User: The target is a DUF4232 domain-containing protein from Streptomyces.

Target sequence: MKFTATLAEATTGSYLLKITNKGSKACRALGHPVVTFGELDGQATERGAAPGIEDALRLAPGESAYAGLMGGGNDGTGRTVDSIAMTMNTESDLAQTPLKAPTPGLYVASDRNSVTAWVGTAEDALSL

Starting binder: NYLSLRQQRRYNRIIARAFRILRRGRGSGKLQRARRKLKRRLAKRGIASEKDFDNLFDVILEE

Folding the sequences together gives this model.
Amino acid sequence: MKFTATLAEATTGSYLLKITNKGSKACRALGHPVVTFGELDGQATERGAAPGIEDALRLAPGESAYAGLMGGGNDGTGRTVDSIAMTMNTESDLAQTPLKAPTPGLYVASDRNSVTAWVGTAEDALSL
Amino acid sequence: NYLSLRQQRRYNRIIARAFRILRRGRGSGKLQRARRKLKRRLAKRGIASEKDFDNLFDVILEE
């Protein structure tokens, strides 16, 4: 599986994540992005609703999926990170190299950070 | 980040609504002015930088 990822900061401390299928075969984007914030252990503390596998977003070659990532407010419980690592859940059992992207100065609240499910438009990802 | 998770969601929804309107093809001089006014207002309040808003707009509307 080959993907590219683009991050764009939206509201301060939140990001739109866009992935594009650069492979030659269609795939499905299952559930949520699997995101690690810098060196912090664990995944996001809140995750939006995701469709079942039969309704999961299909990505033909060249198509993109979107998710929102939110670090939450600086409540004194978290840390600032300068990158994220991300993998996709897909139908394939092939290993993925994590995609990394810079997030200069992103504060991640330890109790209240969030990621959305994969969706088909950026506007929907930002609305979740 | 000075914005809480709830505030991040709220302002992201406002941004998404603006981009849905622009994507629908009803763009006009008035809509482009409204977009720039929203950008400046968000930047003054520290909610989103102008650079990040422009980059986000490019990412959303390229697809």

Advisor: All structures and binding effects here are computed predictions, not measurements.

User: In binder helix 1, N12 hydrogen-bonds to target T11 and S14, while R20 bonds to target E123 and S127 and forms a salt bridge with D124. What happens to binding with N12Y and R20N?

Advisor: Predicted binding gets much weaker, so the starting design stays. Y12 lies against target A10, T11, S14, M70 and L126 without the old hydrogen bonds, and N20 hardly reaches E123. The ring may crowd its site, though the two effects cannot be separated here.

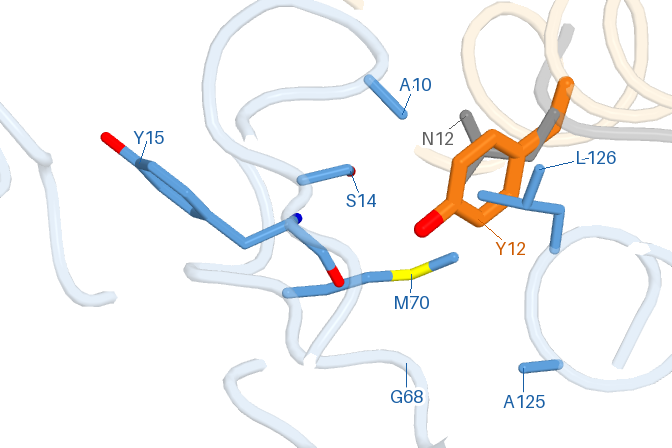
N12Y is shown with the old side chain in gray, the new one in orange and target residues, including A10, S14, M70 and L126, in blue. Only one of the repeated predictions is pictured each time, with dashes for its possible hydrogen bonds; a bond that most other predictions lack is treated as absent in the text.

User: Binder L5, early in helix 1, rests against target M70, G72, R112 and S114. Should I expect L5Y to boost binding?

Advisor: Yes, a boost is predicted, and L5Y is carried forward. Y5 keeps all those contacts except S114 and adds a backbone hydrogen bond to target G72. Binder Y2 also settles against target N74 and Y107 as N1 loses contacts, so the gain may come from reseating the binder's N-terminus.

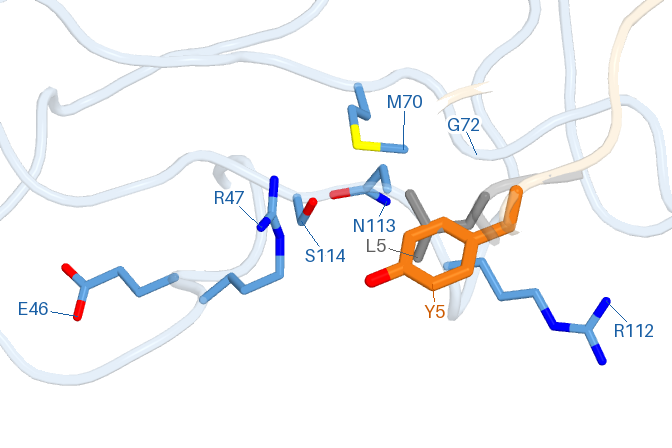
L5Y is shown with target M70, G72, R112 and S114.

User: Binder N12 still bonds to target T11 and S14, and V59 in helix 3 touches target T6 and K18. Does N12W with V59E favour binding or disfavour it?

Advisor: It strongly disfavours it in the prediction, and no reliable bound arrangement emerges. Tryptophan may be too bulky at position 12, as suspected for tyrosine, but V59E could also contribute.

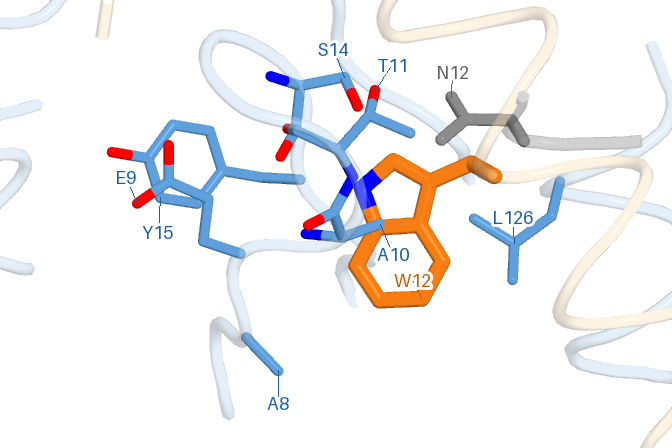
N12W is overlaid on the earlier design's pose, near target A10, T11, S14 and L126.

User: Binder I15 in helix 1 grazes target T11 and L126, and I60 in helix 3 meets target L16 and A122. What would you anticipate from I15N with I60Q?

Advisor: A large predicted decline, with the binder's placement left uncertain. Both changes replace hydrophobic side chains with polar amides, which might weaken the interface or the binder's own packing. Neither can be singled out.

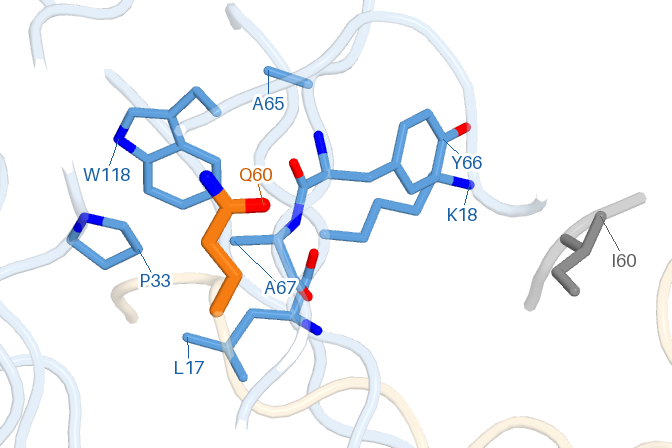
I60Q is overlaid on the earlier design's pose, near target K18, Y66 and W118.

User: Binder Q8 in helix 1 bonds to the target backbone at T12 and G72 and touches G13 and M70. R41 in binder helix 2 has no lasting target contact. Does Q8R with R41F show enhanced affinity over the best design so far?

Advisor: No, predicted affinity is diminished. R8 keeps the bond to target G72 but loses T12 and G13, and binder Y5 loses its hold on G72. F41 makes no steady contact either. Arginine probably fits this loop poorly, although an indirect effect of R41F remains possible.

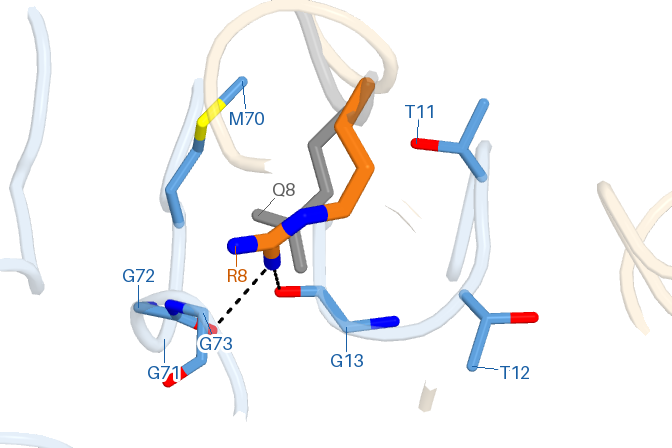
Q8R is shown with target T12, G13, M70 and G72.

User: Binder L56 in helix 3 sits against target A10 and L16. What happens to binding if we go with L56Y?

Advisor: It is predicted to get far weaker. The modelled complex is too uncertain to supply new contacts, but a plausible reason is that this small nonpolar patch accommodates leucine better than a large ring with a polar tip.

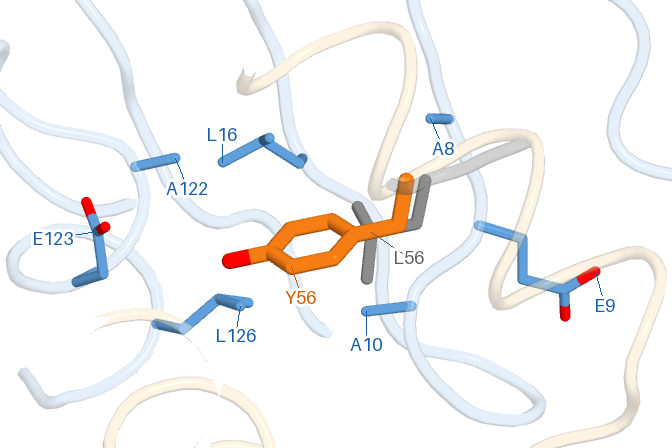
L56Y is shown with target A8, A10, L16 and L126.

User: Binder V59 touches target T6 and K18, and its backbone hydrogen-bonds to K18. Should I expect V59F to boost binding?

Advisor: No, expect a decline. F59 spreads across target T6, L7, A8, L16 and K18, but the hydrogen bond disappears, as does the packing of binder D52 against target E9. The ring may nudge helix 3 out of place, so touching more residues need not help.

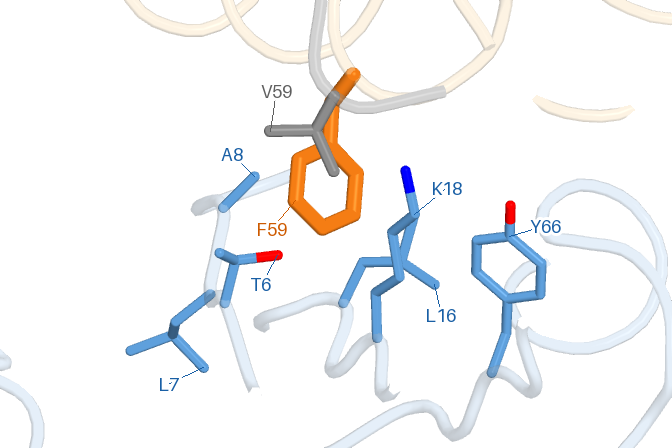
V59F is shown with target T6, L7, A8, L16 and K18.

User: Binder R20 has its salt bridge to target D124 and hydrogen bonds to E123 and S127. Does R20H favour binding or disfavour it?

Advisor: Neither, the prediction suggests, so R20 stays. H20 only brushes target E123, while binder R9 gains a bond to the backbone of target L128. That may compensate, or the arginine's bonds may add little because water competes for them. This also hints that N12Y was the costlier partner of R20N.

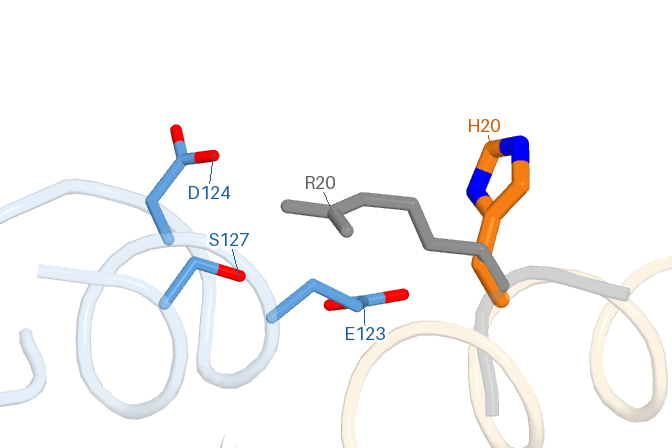
R20H is shown with target E123, D124 and S127.

User: Binder Q8 links the backbones of target T12 and G72. If you tried Q8E alone, what outcome would you anticipate?

Advisor: A decline in predicted binding. E8 holds on to target G72 but loses T12 and G13, just as R8 did, and binder N12 and R13 lose bonds to the target backbone. Glutamine seems to combine the necessary length with a neutral amide that both donates and accepts hydrogen bonds. Charged glutamate can only accept them.

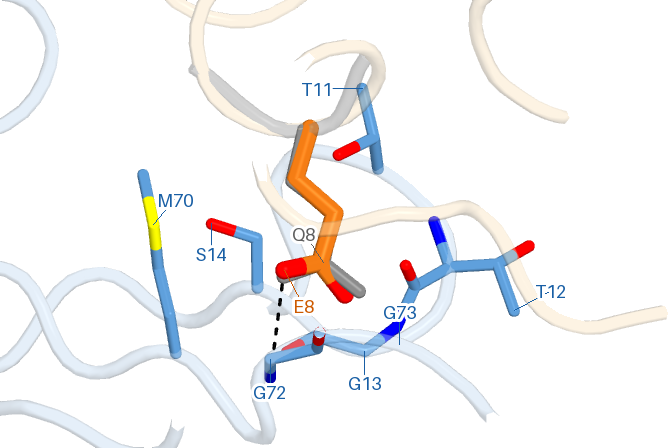
Q8E is shown with target T12, G13, M70 and G72.

User: In binder helix 1, R9 touches target M70 and sits near the similarly charged R47, while A16 touches target E123. Does R9P with A16G show enhanced affinity over the best design so far?

Advisor: No, modelled affinity is diminished. P9 still meets target M70, but G16 only skims E123 and L126, and binder Y5, Q8 and N12 each lose contact with part of the target. Proline and glycine both tend to destabilize helices, which may outweigh any relief from charge repulsion.

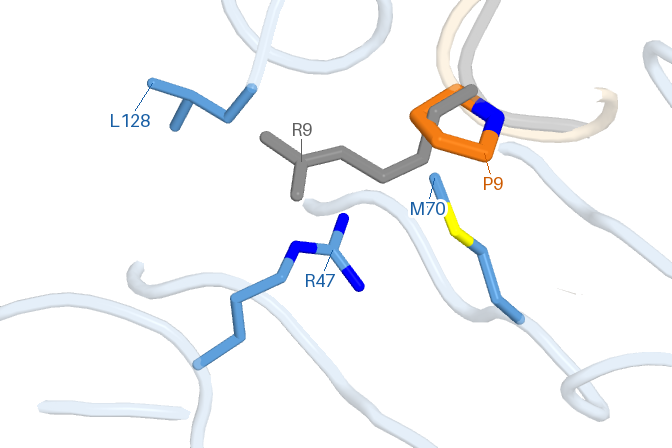
R9P is shown with target R47, M70 and L128.

User: Returning to binder L56, against target A10 and L16, what happens to binding with L56H?

Advisor: Predicted binding gets much weaker, and no dependable complex emerges. Histidine is smaller than tyrosine, so size alone is an unlikely explanation. Both are flat and more polar than leucine, which suggests that this patch prefers an aliphatic side chain.

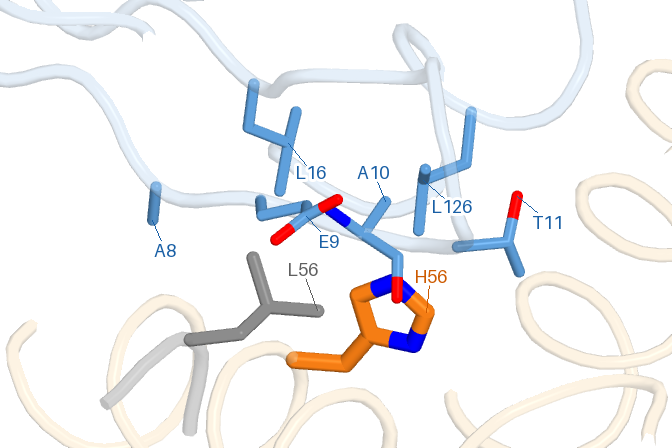
L56H is shown with target A8, A10, L16 and L126.

User: Binder D52 in helix 3 lies against target E9, another negative residue, and the binder's terminal E63 grazes target K18 and Y66. Should I expect D52A with E63N to boost binding?

Advisor: Yes, a boost is expected, and both changes join L5Y in the best design so far. A52 still touches target E9, while N63 hardly meets K18. Removing the repulsion at E9 is a plausible explanation, though neither change is tested alone.

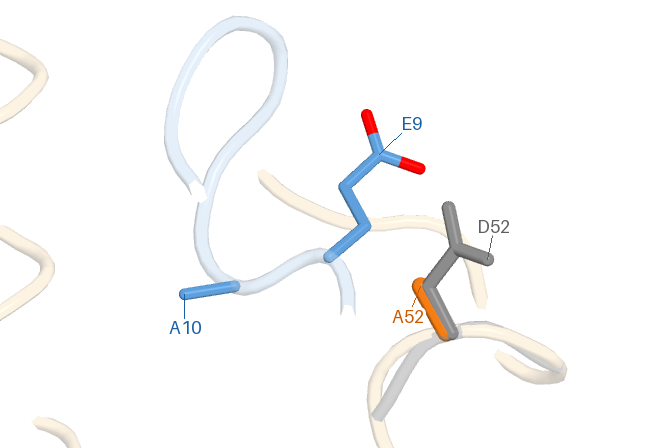
D52A is shown with target E9 and A10.

User: Binder N12 bonds to target T11 and S14 and leans on L126. Does N12L favour binding or disfavour it?

Advisor: Neither, it seems from the prediction, and the change is not kept. L12 gives up the hydrogen bonds but nestles against target T11, S14, M70 and L126, and binder R9 gains a bond to target L128. Nonpolar packing may roughly repay the lost polar contacts.

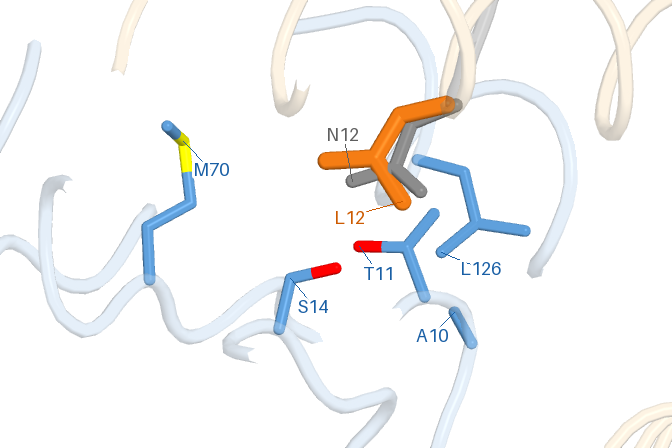
N12L is shown with target T11, S14, M70 and L126.

User: Y2, in the binder's N-terminal loop, rests on target N74 and Y107. What would you anticipate from Y2F together with N12L?

Advisor: Essentially no change in predicted binding, so neither is kept. L12 makes the same contacts as before, while F2 leaves target N74 and Y107 and just brushes target T12. Since N12L alone is also neutral, the tyrosine's contacts appear to contribute little in this setting.

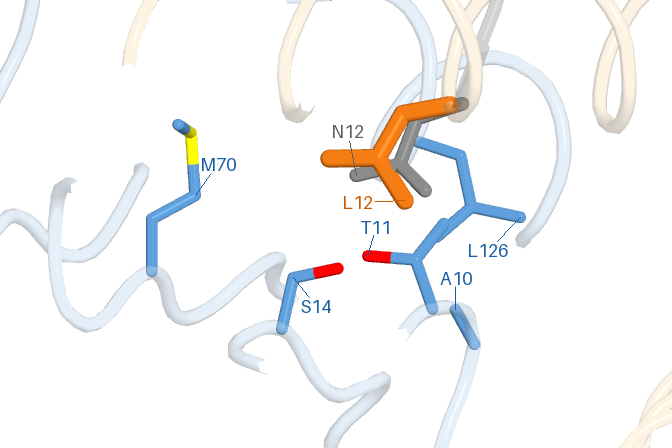
N12L is shown in this paired variant with target A10, T11, S14, M70 and L126.

User: Binder A16 sits against target E123. Does the A16R variant show enhanced affinity over the best design so far?

Advisor: No, predicted affinity is greatly diminished. R16 touches target E123 and S127 but forms no salt bridge, despite the acidic residues nearby. Binder L3 and N12 also lose contacts with target T11. The long side chain probably wedges apart surfaces that alanine lets approach closely.

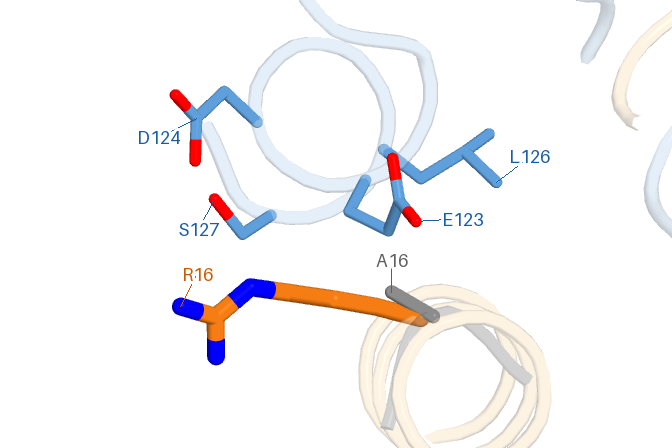
A16R is shown with target E123, D124, L126 and S127.

User: Binder N12 still has its bonds to target T11 and S14 and its contact with L126. What happens to binding if we go with N12T?

Advisor: It is predicted to improve, and N12T is kept. The threonine loses target T11 but retains the bond to S14 and touches M70 and L126, while binder A16 also reaches L126. Its hydroxyl and methyl groups seem to combine asparagine's hydrogen bonding with leucine's packing, without the bulk of an aromatic ring.

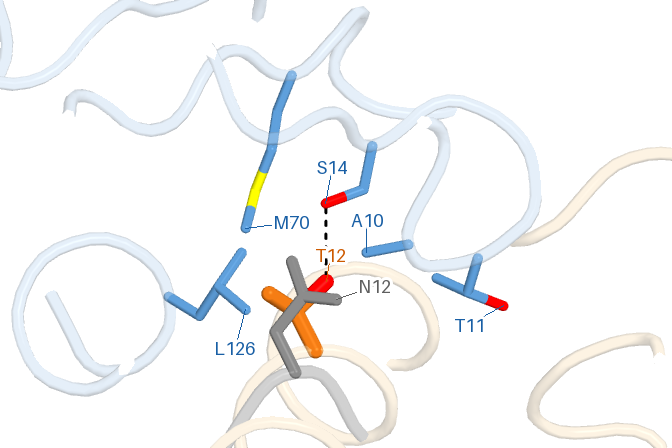
N12T is shown with target T11, S14, M70 and L126.

User: Which design is best overall?

Advisor: The one carrying L5Y, N12T, D52A and E63N, which is predicted to bind far better than the start and has a confidently modelled interface.

Its sequence is: NYLSYRQQRRYTRIIARAFRILRRGRGSGKLQRARRKLKRRLAKRGIASEKAFDNLFDVILEN

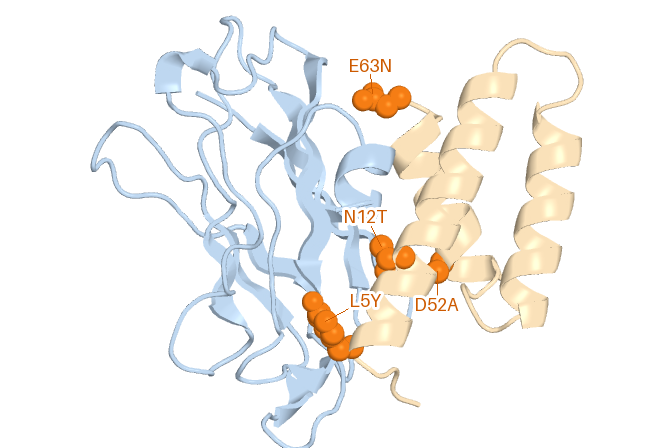
The whole final complex is shown with the target in pale blue, the binder in pale orange and the side chains that differ from the start as orange spheres.

User: What does this target want from a binder?

Advisor: The predictions favour a close fit along binder helices 1 and 3. In helix 1, that means tyrosine at position 5 beside target G72 and R112, and glutamine at 8 to bond with the target's loop backbones. It also means threonine at 12 for the mixed polar and nonpolar site at target S14, M70 and L126, and alanine at 16, where the target helix comes close. Binder positions 2 and 20 appear more forgiving.

In helix 3, the predictions favour leucine at 56 on target A10 and L16 and valine at 59 beside target K18. Paired changes suggest, less firmly, isoleucine at 60 against target L16 and A122, and a small uncharged residue at 52 opposite target E9.

In the binder, they argue against a charge at position 8, a long side chain at 16, and rings at 56 or 59. Large aromatics at 12, polar replacements at 15 and 60, and helix-breaking residues within helix 1 are probably best avoided too.